Substitutions in a minibinder against a cupin protein

The target is a cupin domain-containing protein from Actinomycetota, possibly one domain of a longer chain.

Target sequence: MRLRDGPGCCRAARRSHRLIRRSLSRRVLGYSSLVEPQFTSLSELRRFALGEGVSAQALFGEGAMLNLVELMPDALIPPHSHPHEQLGVVLCGQLKFVVAGHEHVLAEMDAYALPGDVEHQAQAGSQGALVLDVFQPVREDYRDAAQ

Starting binder, 76 residues: DIEREIRRLRRRARSIQRELNRLQARRRAMKAELKASPKPSPAAKRRVEALQRRIDRLGRRYFKVMNRIIELKAQQ

Backbone model:
């Protein structure tokens, strides 16, 4: 049985590779994108609010993004849709999705793939939830709040 | 006072969310028409893109309001 420290979620992962945070010019690396390679810890990124009791830290790529979402106990993300495809995994706690009137209770390491434009809502369980989302394309509506 | 401003911002956030939901539904309908068309017009494609830009602008406003609420709550 694994012992858990801290409020209802996994201990924070050790910070990766603090020594490598340099960016190189896209032209020097031959990238066709204007976005430079990035190496960071998601837990160190700017935290911004997605809703009451719901915060996120986001890493923006050119074609996709990561979004580390923390939901307080029982926090609700109300029904909504967006054109972005959304894949995700529950890292800690529980997350209940409702899609097309059907409930799906997800626990640690359970994952989901939501096609674009599918209406969904989500609610954290009584211990909260930590969730990693991937969006494709990038959620431009998050960018100002995240930076 | 701070609590009154928070209540005002919450009402604004709900109003923006309703408009975002309405615009997303409209965008979905327009995209479905384009997908069903054997030769979708360039004008129809541009209209979908324009609607997406409007949705993005409104979404940025929504998150600005939400983050302002969190800032005000931190002052209490």
């Amino acid at each position: 049985m694994r012992l858990r420290d801290g409020p209802g979620c996994c201990r924070a992962a050790r910070r990766s590779h603090r020594l490598i945070r340099r960016s190189l010019s896209r032209r020097v690396l031959g990238y066709s994108s204007l976005v430079e390679p990035q190496f960071t810890s998601l837990s160190e990124l700017r935290r911004f609010a997605l809703g009451e009791g719901v915060s996120a830290q986001a890493l923006f790529g050119e074609g996709a993004m990561l979004n580390l979402v923390e939901l307080m106990p029982d926090a609700l993300i109300p029904p909504h849709s967006h054109p972005h495809e959304q894949l995700g995994v529950v890292l800690c706690g529980q997350l209940k999705f409702v899609v097309a009137g059907h409930e799906h209770v997800l626990a640690e390491m359970d994952a989901y793939a939501l096609p674009g434009d599918v209406e969904h809502q989500a609610q954290a369980g009584s211990q909260g939830a930590l969730v990693l989302d991937v969006f494709q394309p990038v959620r431009e509506d998050y960018r100002d709040a995240a930076q | 006072d701070i609590e009154r401003e928070i209540r005002r911002l919450r009402r604004r956030a709900r109003s923006i969310q309703r408009e975002l939901n309405r615009l997303q539904a409209r965008r979905r309908a327009m995209k479905a028409e384009l997908k069903a068309s054997p030769k979708p017009s360039p004008a129809a494609k541009r209209r979908v893109e324009a609607l997406q830009r409007r949705i993005d602008r409104l979404g940025r406003r929504y998150f600005k309001v939400m983050n302002r609420i969190i800032e005000l709550k931190a002052q209490q």

The target's site comprises a strand from F48 to G51, an acidic helical stretch from E140 to A145, and loops carrying E52, P79 to P83, D117 and R139. Two binder helices face it. All structures and binding effects here are computed, and however plausible, none has been measured. Each candidate is made from and compared with the template, the best design so far.

Candidate 1. Binder K31, in helix 1, has no steady target contact, and G59, in helix 2, grazes target D141. What do K31I and G59K do together?

Result: Predicted binding is weaker. The binder cannot be placed reliably, and the effects of the two substitutions cannot be separated.

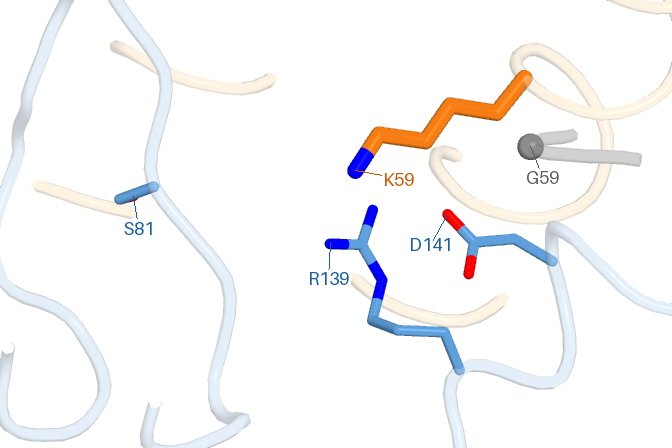
G59K near target S81, R139 and D141, with the old side chain gray, the new one orange and target residues blue. Throughout, dashed lines are the polar contacts of just the one model drawn; the text counts only contacts that most of the models share.

Candidate 2. Binder D56, in helix 2, lightly touches target E140 and D141. What happens when D56Q removes its charge?

Result: The candidate is predicted to bind far more weakly, with no dependable placement. Removing an acid near other acids might be expected to relieve repulsion, so the contacts do not explain this.

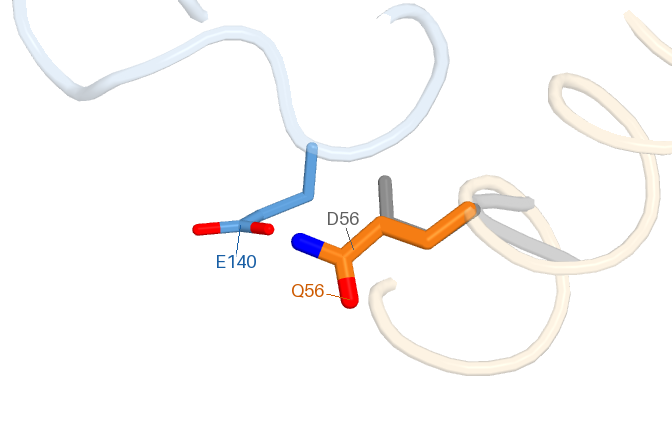
D56Q near target E140, overlaid on the template's pose.

Candidate 3. Binder F63, in helix 2, rests against target L50, D141 and Y142. How does F63Y, which adds a hydroxyl, fare?

Result: Predicted binding is much weaker, and the binding geometry is uncertain. In this template, the hydroxyl may be hard to accommodate where the ring meets the target.

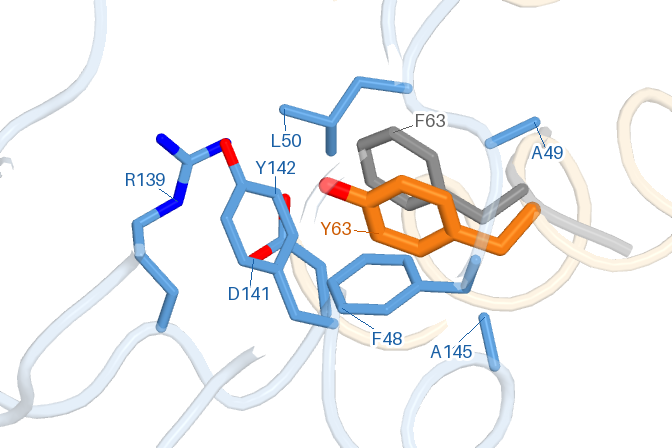
F63Y near target L50, D141 and Y142, overlaid on the template's pose.

Candidate 4. Binder N67, in helix 2, lies against target A49 and hydrogen bonds to its backbone. What follows from N67G?

Result: This design is predicted to bind more weakly and has no clear placement. Glycine cannot supply the side-chain hydrogen bond and may also loosen the helix.

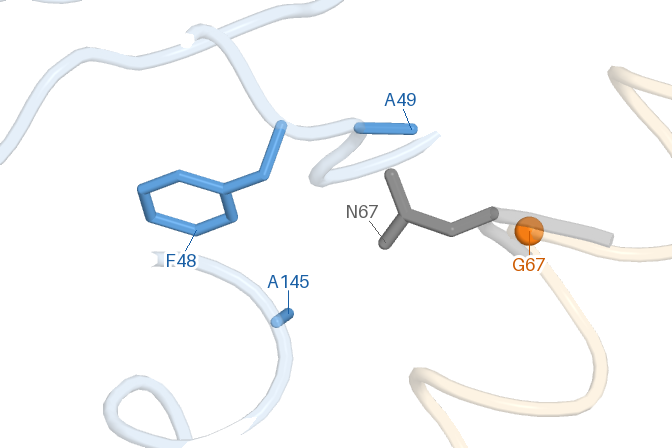
N67G near target F48, A49 and A145.

Candidate 5. F63E swaps the binder ring that meets target L50, D141 and Y142 for an acid. What is the effect?

Result: Predicted binding is far weaker, and no reliable arrangement emerges. Glutamate probably sacrifices nonpolar packing while bringing negative charge close to target D141.

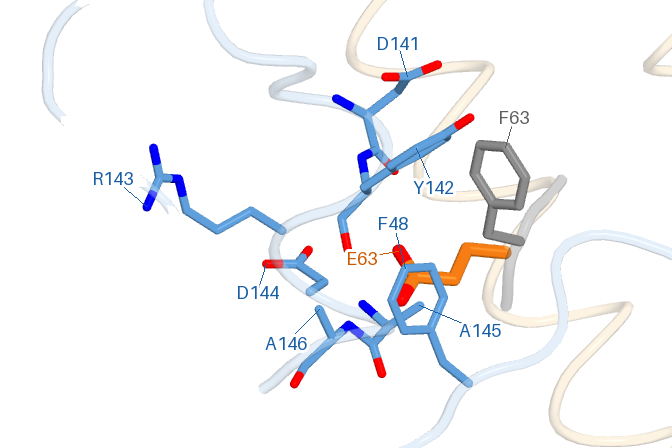
F63E near target D141, Y142 and D144, overlaid on the template's pose.

Candidate 6. Binder M66, in helix 2, lies over target G51 and E52. What if M66V accompanies F63Y, at the ring touching target L50, D141 and Y142?

Result: The pair is predicted to bind much more weakly, without a trustworthy pose, as with F63Y alone. The starting design remains the template.

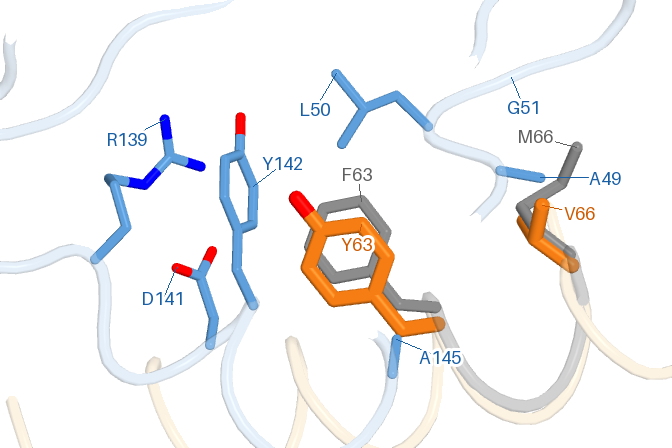
F63Y and M66V near target L50, G51 and Y142, overlaid on the template's pose.

Candidate 7. What does M66V do alone, shortening the binder side chain that covers target G51 and E52?

Result: Predicted binding is stronger, and M66V enters the template. Binder V66 sits against target A49 and G51, while binder R10 stops packing against target E52. A compact nonpolar group may fit this strand better than a long, flexible one.

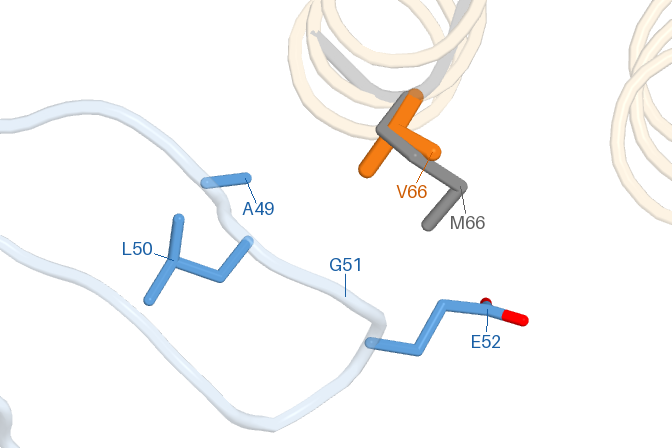
M66V near target A49, L50, G51 and E52.

Candidate 8. Binder G59 just reaches target D141. How does G59K fare as the only substitution in this template?

Result: It is predicted to bind far more weakly, and its position on the target is unresolved. A nearby acid does not guarantee a salt bridge, and the lysine may instead be repelled by target R139.

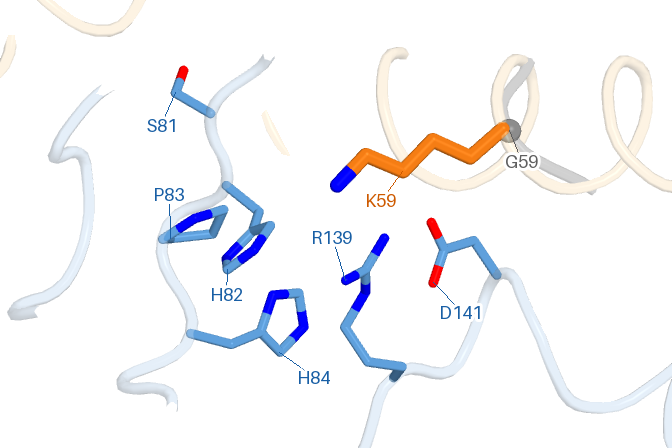
G59K near target P83, R139 and D141, overlaid on the template's pose.

Candidate 9. In this template, binder K31 forms a salt bridge with target D117, and binder F63 still meets target L50, D141 and Y142. What do K31I and F63Y do together?

Result: The candidate is predicted to bind more tightly, and both are carried forward. Binder Y63 keeps the ring's partners, while I31 has no lasting target contact. Only K31I distinguishes this design from candidate 6, so it helps when Y63 and V66 are present. The contacts do not show why, though it might alter how the helices settle.

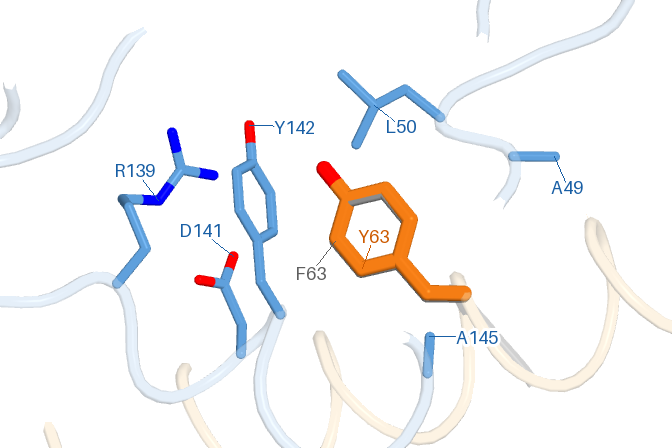
F63Y near target L50, D141 and Y142.

Candidate 10. Binder I70, in helix 2, leans on target E52. What happens with I70E?

Result: Predicted binding is stronger, so I70E joins the template. Binder E70 contacts target A49 but also sits near the like charge of target E52. The new packing may outweigh that repulsion, although this is an uncertain explanation.

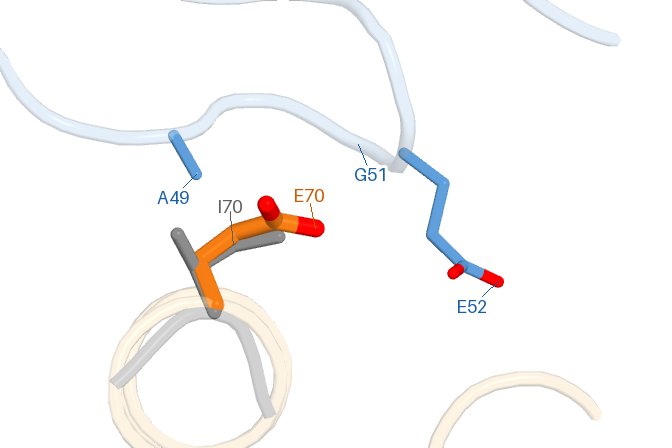
I70E near target A49, G51 and E52.

Candidate 11. Binder R27, in helix 1, lies against target P83 and forms a salt bridge with target D117. What does R27Y do?

Result: Predicted binding becomes far weaker, and the binder has no dependable placement. Tyrosine could cover a proline but cannot replace the charge pair, which is probably the important loss.

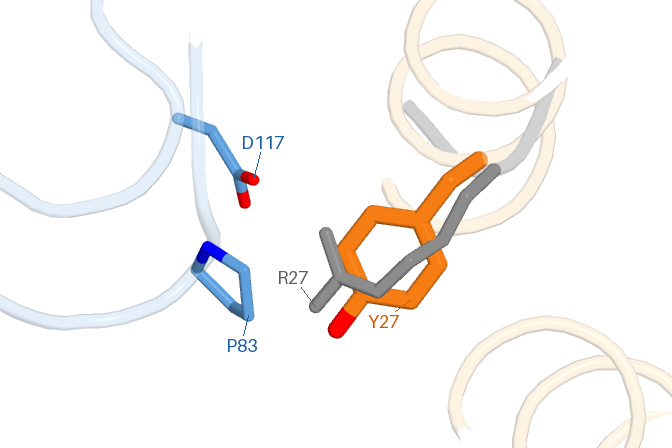
R27Y near target P83 and D117, overlaid on the template's pose.

Candidate 12. Binder R60, in helix 2, rests on target D141. How does R60Y compare?

Result: It is predicted to bind much more weakly. Binder Y60 meets target D144 instead, and binder V66 gains contact with target L50. These contacts apparently cannot make up for removing a positive charge beside the acidic helix.

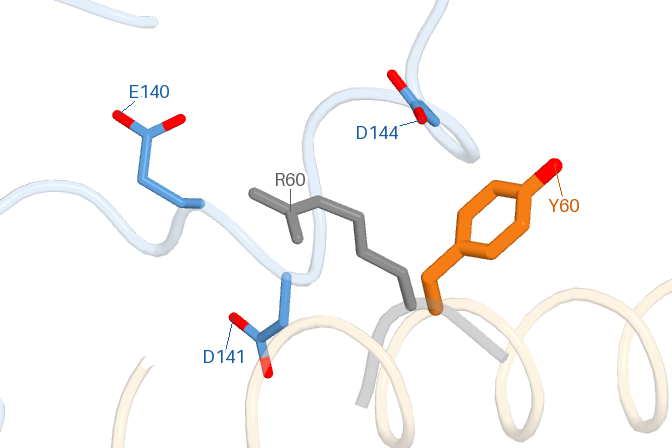
R60Y near target E140, D141 and D144.

Candidate 13. Binder K64, in helix 2, has no regular target partner, while binder R27 engages target P83 and D117. What comes of combining R27Y and K64R?

Result: Predicted binding is far weaker, with no reliable pose. This matches R27Y alone, suggesting that K64R does not compensate for the missing salt bridge.

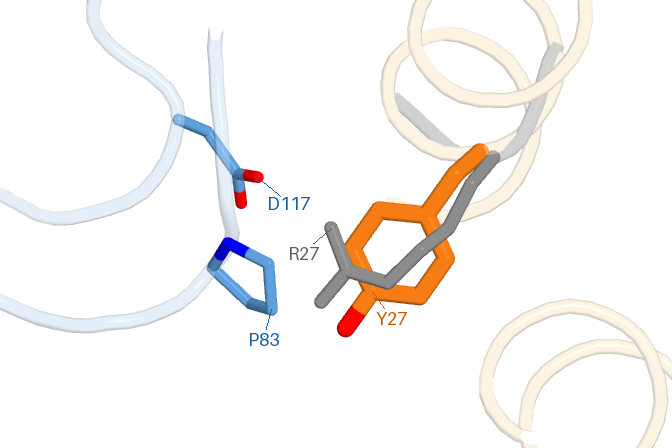
R27Y near target P83 and D117, overlaid on the template's pose.

Candidate 14. R60F puts a wholly nonpolar ring where the binder's arginine meets target D141. What is the outcome?

Result: This candidate is predicted to bind far more weakly. Binder F60 contacts target D144, as tyrosine did. The agreement between the two rings points to the loss of arginine, likely its charge, rather than to tyrosine's hydroxyl.

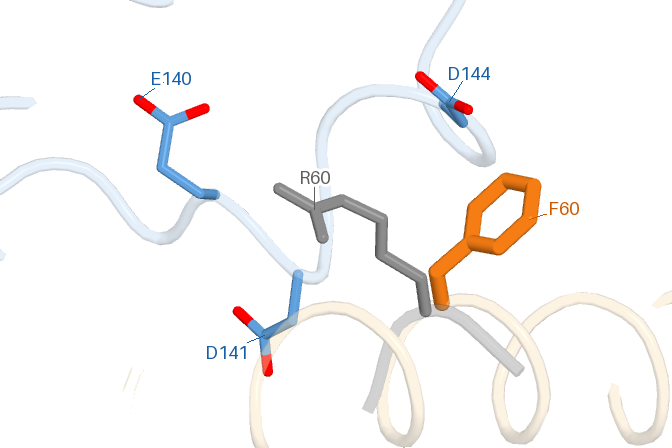
R60F near target E140, D141 and D144.

Candidate 15. Binder G59 has only glancing contact with target D141. What does G59Y do?

Result: Predicted binding is essentially unchanged, and the template keeps glycine. Binder Y59 brushes target H80 and D141. Binder Q24 gains hydrogen bonding to target S81, binder R28 leaves target S81 and D117 for a salt bridge with target E119, and binder E70 loses target A49. These shifts may cancel out. Since a ring is tolerated, size alone seems unlikely to explain the G59K outcome.

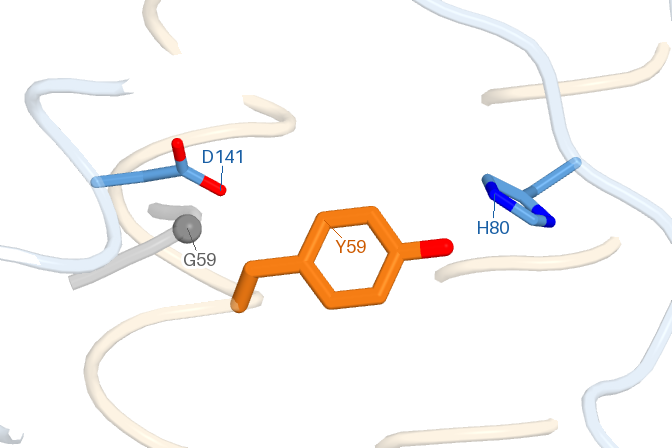
G59Y near target H80 and D141.

Candidate 16. In helix 1, binder R10 forms a salt bridge with target E52, while binder R28 hydrogen bonds to target S81 and lies against target D117. What follows from R10H with R28G?

Result: Predicted binding is much weaker. Binder H10 only skims target E52, and G28 has no steady partner. Binder E70 also moves away from target A49 and E52, and binder K73 loses its salt bridge to target E52. The disruption seems to spread across both helices, but neither substitution can be singled out.

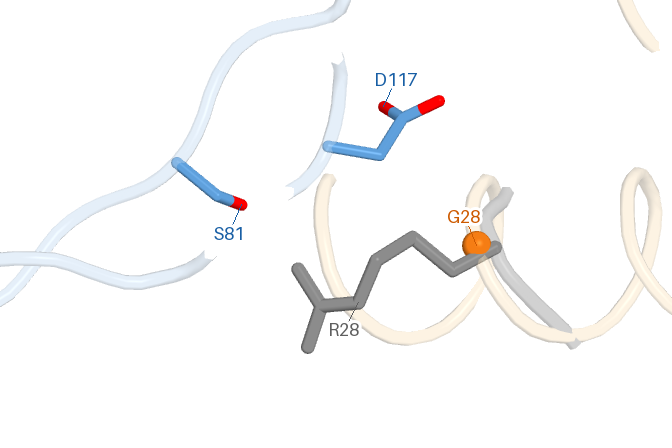
R28G near target S81 and D117.

Candidate 17. Binder Q52, in helix 2, makes faint contact with target P83. How does Q52L fare?

Result: The design is predicted to bind more weakly. Binder L52 holds no steady contact, although binder R60 gains a salt bridge with target E140 and packing against target D144. The contacts do not readily explain the decline.

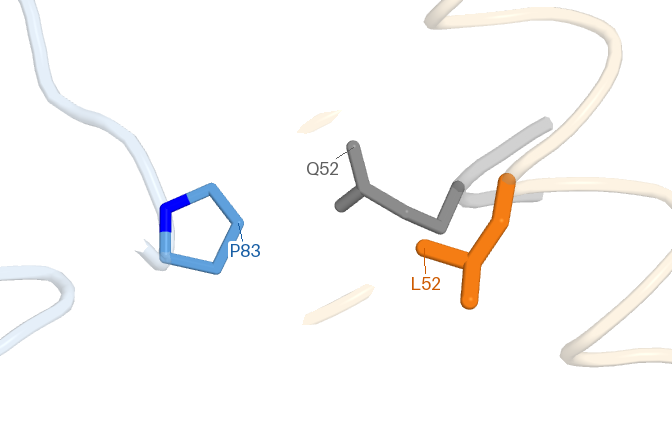
Q52L near target P83.

Candidate 18. Binder Y62, in helix 2, grazes target L50. What is the effect of Y62I?

Result: Predicted binding is far weaker, and binder I62 has no persistent target contact. So small a lost contact hardly accounts for this. The ring may support the binder's own structure, or the branched isoleucine may suit the helix less well here.

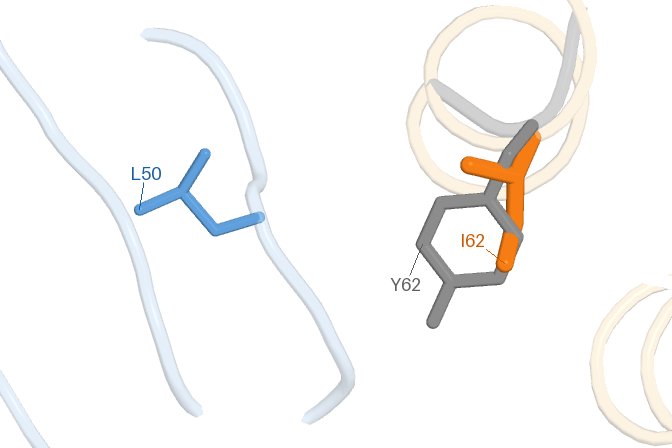
Y62I near target L50.

The best design overall is candidate 10, which carries K31I, F63Y, M66V and I70E and is predicted to bind far more tightly than the starting binder.

Final sequence: DIEREIRRLRRRARSIQRELNRLQARRRAMIAELKASPKPSPAAKRRVEALQRRIDRLGRRYYKVVNRIEELKAQQ

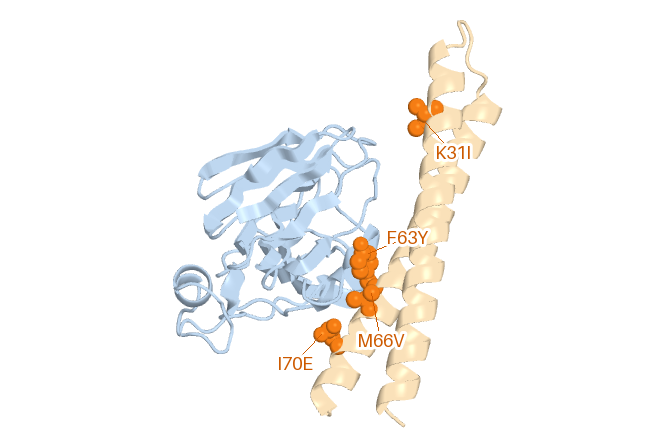
The final complex, with the target pale blue, the binder pale orange and side chains that differ from the start as orange spheres.

The predictions favor a binder that combines close packing along the target's strand with positive charges facing its acids. On binder helix 2, this means an aromatic ring at 63 against target L50, D141 and Y142, a compact valine at 66 against target A49 and G51, and an asparagine at 67 to hydrogen bond with the backbone of target A49. Tyrosine at 63 is favored only in designs that also carry I31, and is not shown to surpass phenylalanine. At binder position 70, glutamate is preferred to isoleucine despite the nearby target acid.

Around this core, the favored design keeps binder R27 paired with target D117 and binder R60 beside target D141. It also keeps binder R28 at target S81, and binder R10 and K73 at target E52, though their separate contributions are untested. The predictions argue against aromatic replacements at binder positions 27 and 60, an acid at 63, glycine at 67 and lysine at 59. They also favor retaining binder Q52, D56 and Y62, since a residue that scarcely meets the target is not necessarily free to change.